The target is an ABM domain-containing protein from Pseudomonadota, or possibly one domain of it: MTAMNVVHMRVKPGKEDDYVRLHQEMDIRSMPGGRNFWLIRSGERSFVVVGEWDSLEAMANARPAMVANLDKLRPLLEDLGGGRGLTEPWSGEVSLHVKP

The starting antibody Fv, numbered sequentially along its heavy (H:) and light (L:) chains, is: VH: QVQLQESGPGLVKPSETLSLTCTVSGGSVSSKDVLWGWIRQPPGKGLEWIGSIKNGEKTDYNPSLKSRVTISVDTSKNQFSLKMNSMTAADTAVYYCARNGEKKKKKKKKKNFNYFKYWGQGTLVTVSS VL: QSALTQPPSVSGAPGQRVAISCTGSSAKVFAFSAVHWYQQLPRTAPKLLIYGFKKRPSGVPDRFSGSQSGTSASLVITGLQPEDEADYFCQSLPGFDDHMVFGTGTKVTVL

Backbone model:
């Protein structure tokens, strides 16, 4: 069953282009079970990463690679506040997919 | 077959430091990509992860305990240890040492599951005056 | 700190099916994380029962199965037997932290 993850991050002032460049350089095709990945710019310094996966298991197996990629991004990120740290993630199985 | 055995005092006075040792047999404490952990269980309550050590040097600790916990490895004795400062009655628990399961290496894929397959029998530590 | 919530107890007669839920209390629980299950018989150490959502270690009967849907994971015991009377704990990692979290525990009683 298709699974997805959504991760909100806020980038330090002046680091937005570097943040996007690092994502462009990441080899997402090396993550087995990954389908599509999007980087959404939801504000001047606000970004949301969306990943689509073959299954929850495929997504969980990719955790070491995803943490390694996050480690490269951490110097560019600022704390989200309220105890959230540098990232605010959501994930789960797709319960409803409506196609046009 | 990997086996783990906890050793240390069964009684600790309030404010003192707990020191526990886990002796490893049937494997090496230095094994690459192996995770060694400490978990505790207050009587009649659930399990609490205290911390883990990987490759003899990389430690992770439960944030609520981090300020008073140290985990270390002694390769010459094939042991890893827990020190916990400033013990209180709330720290009375059975303490377990544990190791993760072996990773299956496939040619191009490394799986990293943070779970404990091998457990010691546990040792009760009572904090009392 | 994040918690994994389990029902305090479930019960069933021999041969019945019981299910134990494991539910995260915050958005970070289960993100990018497999769920693992442990059985703890009275006065013994926990024993790994299910890992990586649904995989069974050697020696664990196939009447134990694990699944995950949305933000909840489940352990299912079919054909309940007297020796299954134990405490059961789920375990995962919150978000991108390697800080392990155990569930609150469920006592299974065989009637």

All structures and effects on binding here are computational predictions, not measurements.

Would you estimate that swapping L:Phe30 to Leu, L:Leu93 to Arg and L:Phe96 to Ala improves, impairs or maintains binding? It likely impairs it. The swaps remove aromatic rings from CDR-L1 and CDR-L3 and add a positive charge. Neither the start nor the variant docks reliably, so contacts cannot explain the drop. The start remains the running best.

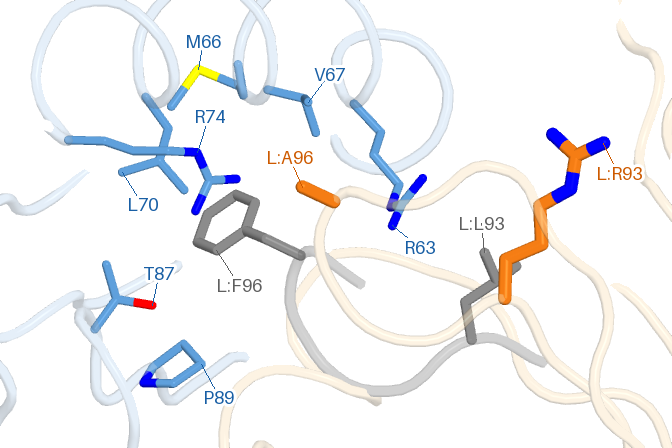
L:Phe96 to Ala and L:Leu93 to Arg are shown near the target's Arg63, Met66 and Leu70, with old side chains gray, new ones orange and target residues blue. The close-ups each come from a single predicted structure, whose polar contacts are dashed; the discussion ignores those that don't recur across predictions.

Is L:Phe96 to Ile, on its own, harmful or helpful to the complex? It is predicted to be harmful. Isoleucine keeps this CDR-L3 position hydrophobic but replaces a flat ring with a smaller, branched chain. With docking still uncertain, this only hints that hydrophobicity alone is not enough here.

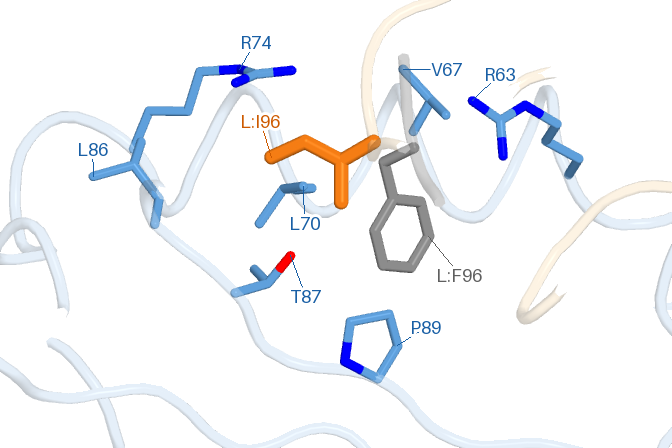
L:Phe96 to Ile is shown with the target's Val67, Leu70 and Pro89.

Does L:Ala34 to Asp make the antibody a weaker binder? Yes, weaker in the prediction. A small neutral side chain in CDR-L1 becomes a charged one, which can be costly to bury, but there is no dependable model of the complex to confirm that reason.

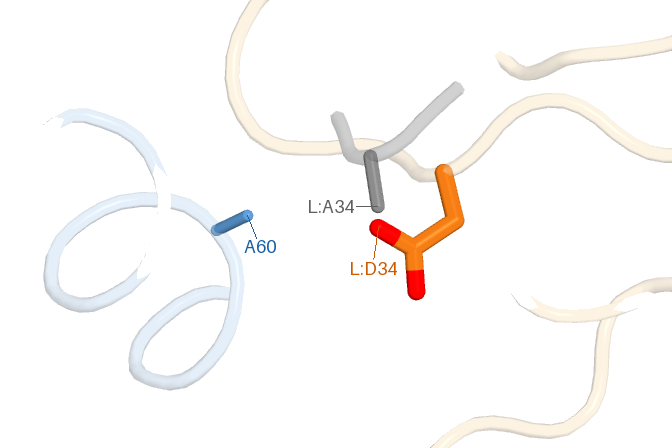
L:Ala34 to Asp is shown with the target's Ala60.

Does a round of H:Asp60 to Tyr, H:Phe113 to Leu, L:Phe53 to Ile and L:Phe96 to Tyr improve, impair or maintain binding? It likely maintains it. The swaps span CDR-H2, CDR-H3, CDR-L2 and CDR-L3, and the docking stays unresolved. L:Tyr96 keeps an aromatic ring, although the other swaps could mask its effect. None is carried forward.

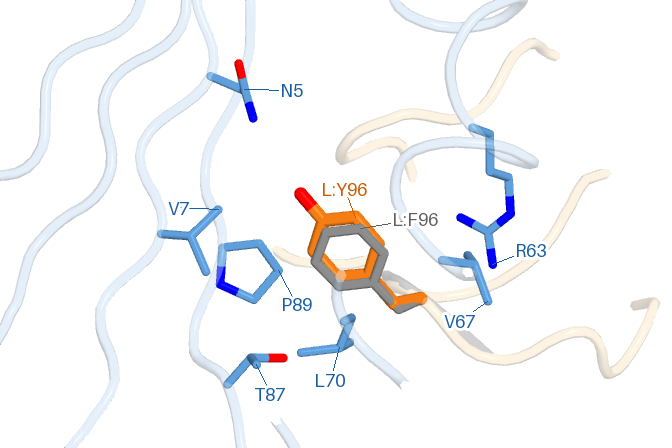
L:Phe96 to Tyr is shown with the target's Val7, Leu70 and Pro89.

Is combining L:Lys28 to Arg, L:Phe32 to Val, L:Gly95 to Thr and L:Phe96 to Gly harmful or helpful? The prediction says harmful. CDR-L1 keeps its charge but loses a ring, while CDR-L3 loses a ring and has its flexible glycine shifted along. No trustworthy interface emerges, and no single swap can be blamed.

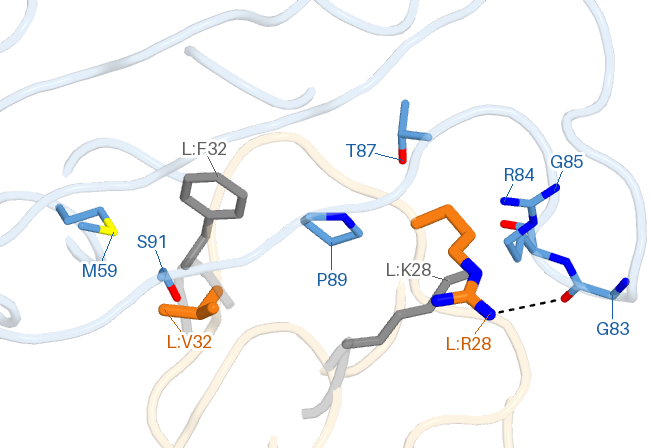
L:Phe32 to Val and L:Lys28 to Arg are shown with the target's Met59, Pro89 and Ser91.

Does L:Asp98 to Asn weaken binding? No, predicted binding is about the same. This CDR-L3 swap removes a negative charge while preserving shape, and the antibody still has no well-defined place on the target. It is not kept.

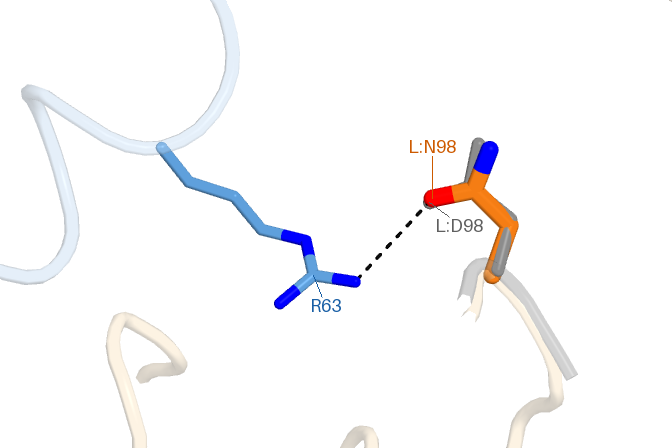
L:Asp98 to Asn is shown with the target's Arg63.

Would you expect L:Lys28 to Pro, L:Ala34 to Val and L:Lys54 to Arg to improve, impair or maintain binding? They likely maintain it. Proline restricts the CDR-L1 backbone, valine adds bulk, and arginine preserves a charge in CDR-L2. Docking remains uncertain, and the start is still the running best.

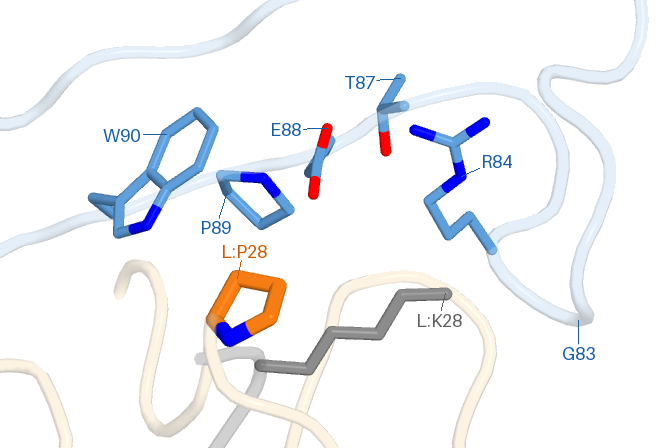
L:Lys28 to Pro is shown with the target's Thr87, Pro89 and Trp90.

Is L:Phe32 to Ala harmful or helpful to the complex? It is predicted to be helpful, and it becomes the running best. The antibody now docks convincingly. In CDR-L1, L:Ala32 rests against the target's helical Met66, and its backbone hydrogen-bonds to Ser91 on a target strand.

A plausible inference is that the phenyl ring was too bulky to let the loop come this close. The earlier L:Val32 variant did not dock reliably, but valine is larger than alanine and came with other swaps.

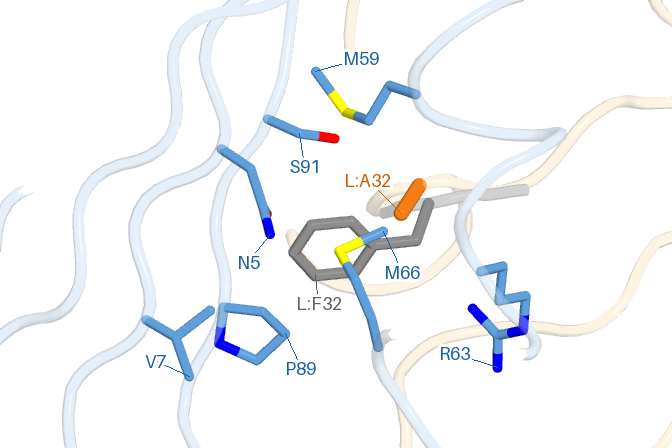
L:Phe32 to Ala is shown with the target's Met59, Met66 and Ser91.

Do H:Lys111 to Arg, L:Lys28 to Asp, L:Phe96 to Leu and L:Asp97 to Ala together make a weaker binder? Yes, a far weaker one by prediction. All these positions touch the target in the running best. H:Lys111 lies against Asn61, L:Lys28 lies against Pro89, and L:Asp97 forms a salt bridge with Arg74. L:Phe96 nestles among Arg63, Met66, Leu70 and Pro89, with its backbone hydrogen-bonded to Arg74.

The variant no longer docks reliably. Reversing a charge, removing a salt bridge and shrinking a hydrophobic anchor could each contribute, and this round cannot separate them.

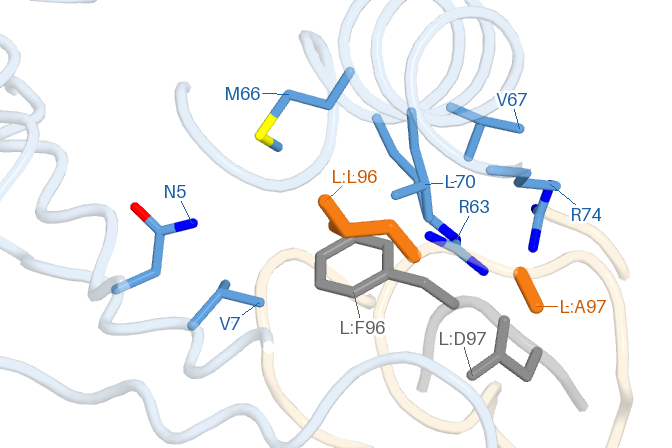
L:Phe96 to Leu and L:Asp97 to Ala are shown with the target's Met66, Leu70 and Arg74.

Does L:Phe96 to Leu alone improve, impair or maintain binding? It likely impairs it. This swap is enough to lose the well-defined complex. Leucine presumably cannot fill the space between the target's Met66, Leu70 and Pro89 as the broad ring does. That fits the earlier setbacks with alanine, isoleucine and glycine, and the neutral round containing tyrosine. L:Phe96 stays.

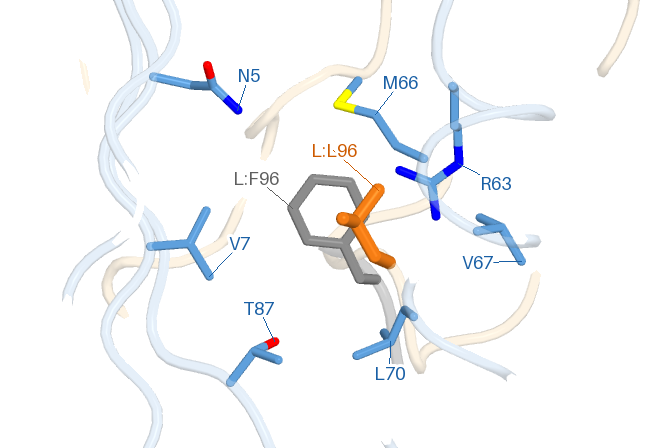
L:Phe96 to Leu is shown with the target's Val7, Met66 and Leu70.

Is a round of H:Lys32 to Ser, H:Lys110 to Tyr, H:Asn114 to Asp and L:Val29 to Tyr harmful or helpful? It is computed to be helpful, and all four swaps enter the running best. Only H:110, in CDR-H3, reaches the target, grazing Asn61 as either lysine or tyrosine. The others make no lasting contact before or after.

The interface shifts in CDR-L3 instead. L:Phe96 gains contact with Val67, while L:Asp97 gives up its Arg74 salt bridge and forms a backbone hydrogen bond to Arg63. The swaps may act indirectly through loop shape or overall charge, but none can be credited individually.

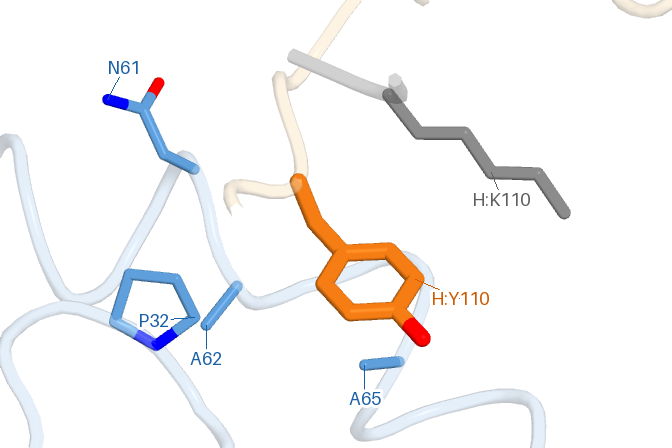
H:Lys110 to Tyr is shown with the target's Asn61, Ala62 and Ala65, with the old binder laid onto the new pose.

Do H:Tyr110 to Val, H:Lys111 to Ile and L:Ala31 to Gln weaken binding? Yes, binding is predicted to weaken. L:Ala31 touches only Pro89, whereas glutamine also reaches Trp90 and Ser91 and hydrogen-bonds to the latter. However, H:Val110 loses the light touch on Asn61, and H:Ile111 leaves Asn61 and merely brushes Pro64. L:Lys28 also comes off Pro89, and L:Ser33 loses its hydrogen bond to Arg63.

The shorter, branched CDR-H3 side chains may suit polar Asn61 poorly, or glutamine may displace its neighbours. New contacts at one position do not guarantee a better interface, and the swaps are dropped.

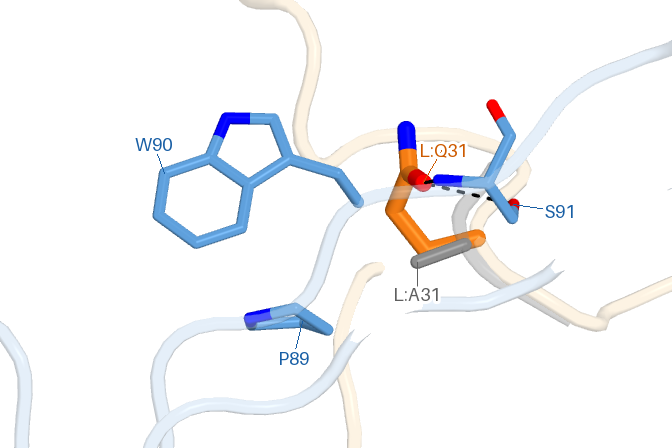
L:Ala31 to Gln is shown with the target's Pro89, Trp90 and Ser91.

Would you estimate that H:Tyr110 to Phe, L:Ala27 to Arg and L:Phe96 to Trp improve, impair or maintain binding? They likely impair it. H:Phe110 no longer reaches Asn61, while L:Arg27 lies against Trp90 just as alanine does. L:Trp96 keeps Val7, Met66 and Pro89 and adds Asn5 and Arg63, but it loses Val67, Leu70 and the backbone bond to Arg74.

Nearby, L:Ser33 and L:Asp97 lose their hydrogen bonds to Arg63, although L:Asp97 finds the backbone of Leu86 and L:Ala32 touches Met59. Tryptophan may be too large to sit as phenylalanine does, but it is not tested alone. The running best stands.

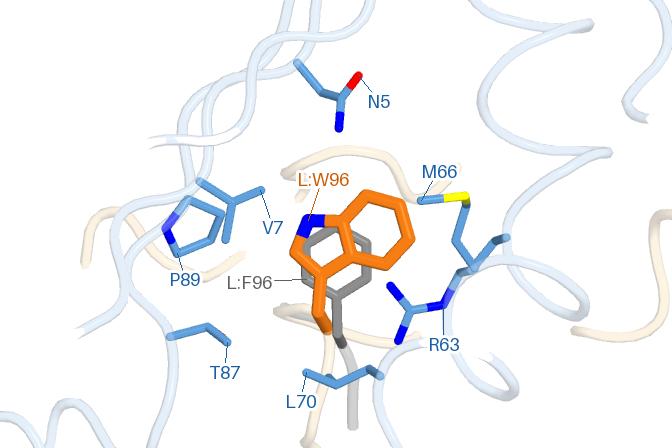
L:Phe96 to Trp is shown with the target's Asn5, Arg63, Met66 and Leu70.

Are H:Val29 to Ile, H:Glu102 to Asp and L:Lys55 to His together harmful or helpful? They are predicted to be very helpful, and they give a new running best. Neither heavy-chain position holds a contact with the target before or after. In CDR-L2, the salt bridge from L:Lys55 to Glu57 becomes a hydrogen bond from histidine. H:Tyr110 now leans on Glu57 too, while L:Ser33 loses its hydrogen bond to Arg63.

A shorter, stiffer histidine may let both chains close around Glu57. Still, the contacts do not fully account for so large a gain, and the conservative heavy-chain swaps could contribute by adjusting their loops.

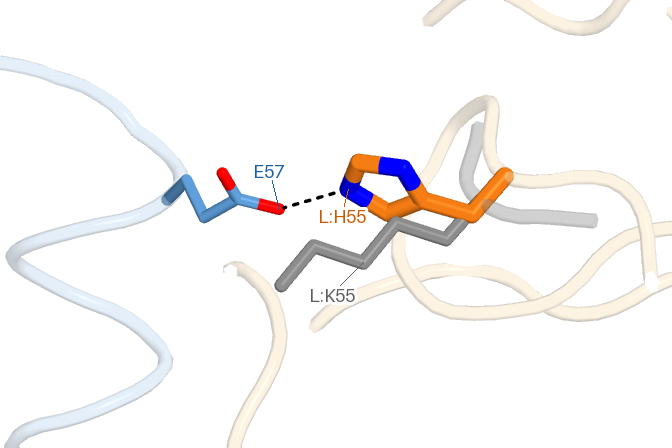
L:Lys55 to His is shown with the target's Glu57.

Does L:Phe53 to Ile make a weaker binder? No, predicted binding is roughly unchanged. This CDR-L2 ring spans Leu56, Glu57 and Ala60 on a target helix, whereas isoleucine touches only Leu56. That hydrophobic contact may supply most of what the position offers. With no clear gain, phenylalanine is retained.

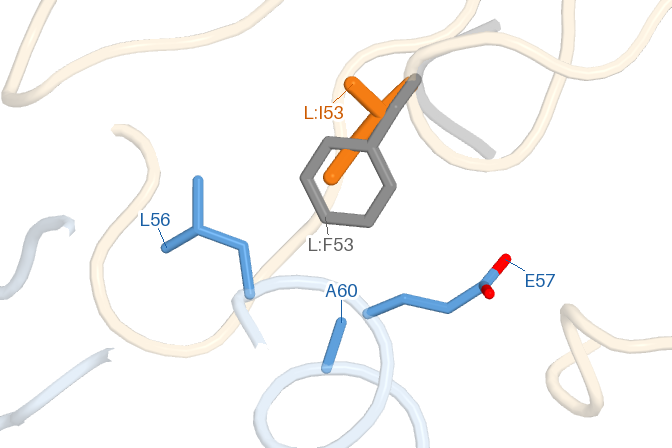
L:Phe53 to Ile is shown with the target's Leu56, Glu57 and Ala60.

Do L:Lys28 to Ser, L:Gly52 to Ser and L:Phe53 to Leu improve, impair or maintain binding? They likely impair it severely. L:Ser28 still touches Pro89, but L:Ser52 loses glycine's faint contact with Glu57. L:Leu53 keeps only Glu57, giving up Ala60 and the Leu56 contact that isoleucine preserved.

CDR-H3 shifts as well. H:Lys109 and H:Lys111 lose their backbone hydrogen bonds to Asn61, and H:Tyr110 moves from Glu57 to Ala65. L:Ala32 gains Met59 and L:Ser33 regains its bond to Arg63, evidently without compensating. The CDR-L2 changes may unsettle the neighbouring heavy-chain loop, though no swap is isolated. All are discarded.

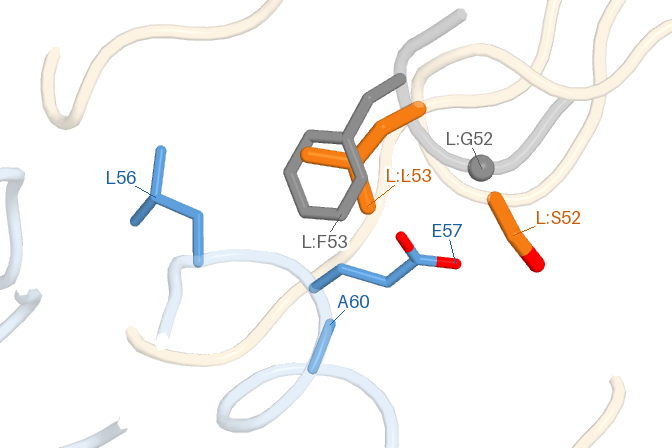
L:Phe53 to Leu and L:Gly52 to Ser are shown with the target's Leu56, Glu57 and Ala60.

Is combining H:Tyr110 to Thr, L:Ser33 to Arg and L:Phe53 to His harmful or helpful? The prediction is that it is very harmful. In the running best, H:Tyr110 meets Glu57, L:Ser33 sits against Arg63, and L:Phe53 covers Leu56, Glu57 and Ala60. The variant has no dependable docking. Arginine could crowd and repel Arg63, threonine lacks tyrosine's reach, and histidine is a more polar partner for Leu56. Any of these might be responsible, and none is kept.

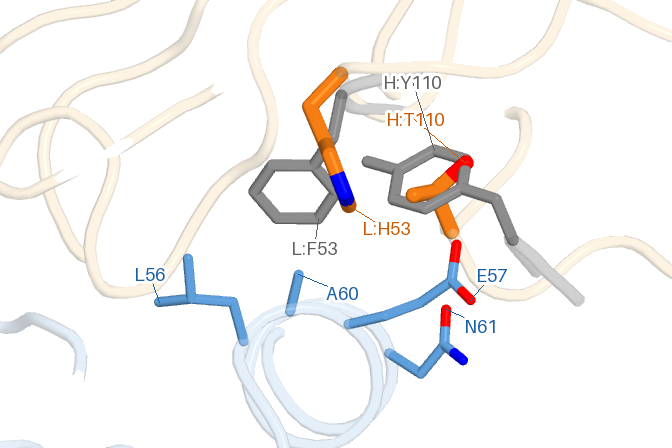
L:Phe53 to His and H:Tyr110 to Thr are shown with the target's Leu56, Glu57, Ala60 and Asn61, with the variant laid onto the earlier design's pose.

The best design overall carries H:Ile29, H:Ser32, H:Asp102, H:Tyr110, H:Asp114, L:Tyr29, L:Ala32 and L:His55. It has a confidently modelled interface and is predicted to bind far better than the start: VH: QVQLQESGPGLVKPSETLSLTCTVSGGSISSSDVLWGWIRQPPGKGLEWIGSIKNGEKTDYNPSLKSRVTISVDTSKNQFSLKMNSMTAADTAVYYCARNGDKKKKKKKYKNFDYFKYWGQGTLVTVSS VL: QSALTQPPSVSGAPGQRVAISCTGSSAKYFAASAVHWYQQLPRTAPKLLIYGFKHRPSGVPDRFSGSQSGTSASLVITGLQPEDEADYFCQSLPGFDDHMVFGTGTKVTVL

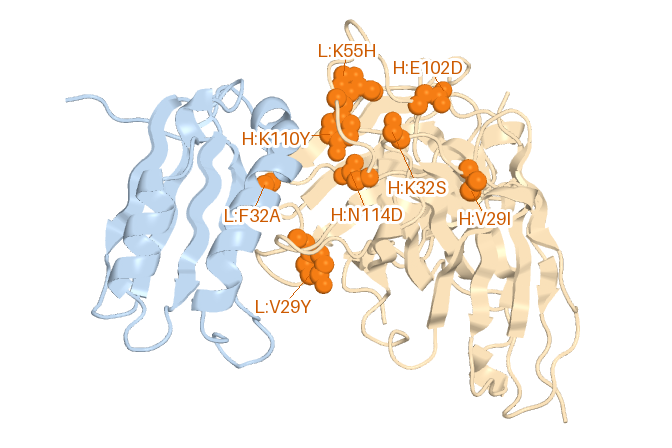
The whole final complex is shown with the target pale blue, the binder pale orange and side chains that differ from the start as orange spheres.

For this target, the predictions favor a phenylalanine at L:96, set among Val7, Met66, Val67, Leu70 and Pro89, and a small residue at L:32, where alanine meets Met66 and the backbone bonds to Ser91. These have the clearest support from single swaps. Around them, L:Ala27, L:Lys28 and L:Ala31 line Pro89 and Trp90. Arg63 is held by L:Ser33, L:Leu93 and backbone hydrogen bonds from L:Ala31, L:Gly95 and L:Asp97.

On the helical surface from Leu56 to Pro64, they favor a hydrophobic L:53 that reaches Leu56, either phenylalanine or isoleucine. With less direct evidence, they favor L:His55 and H:Tyr110 beside Glu57. They also favor a CDR-H3 shape that keeps the backbones of H:Lys109 and H:Lys111 bonded to Asn61, and H:Asn112 bonded to the backbone of Ala60.

The predictions argue against aliphatic replacements at L:96, a bulky ring at L:32 and, in the starting design, aspartate at L:34. Tryptophan at L:96, arginine at L:33 and changes that pull CDR-H3 off Asn61 are also suspect, though they appear only in combined swaps.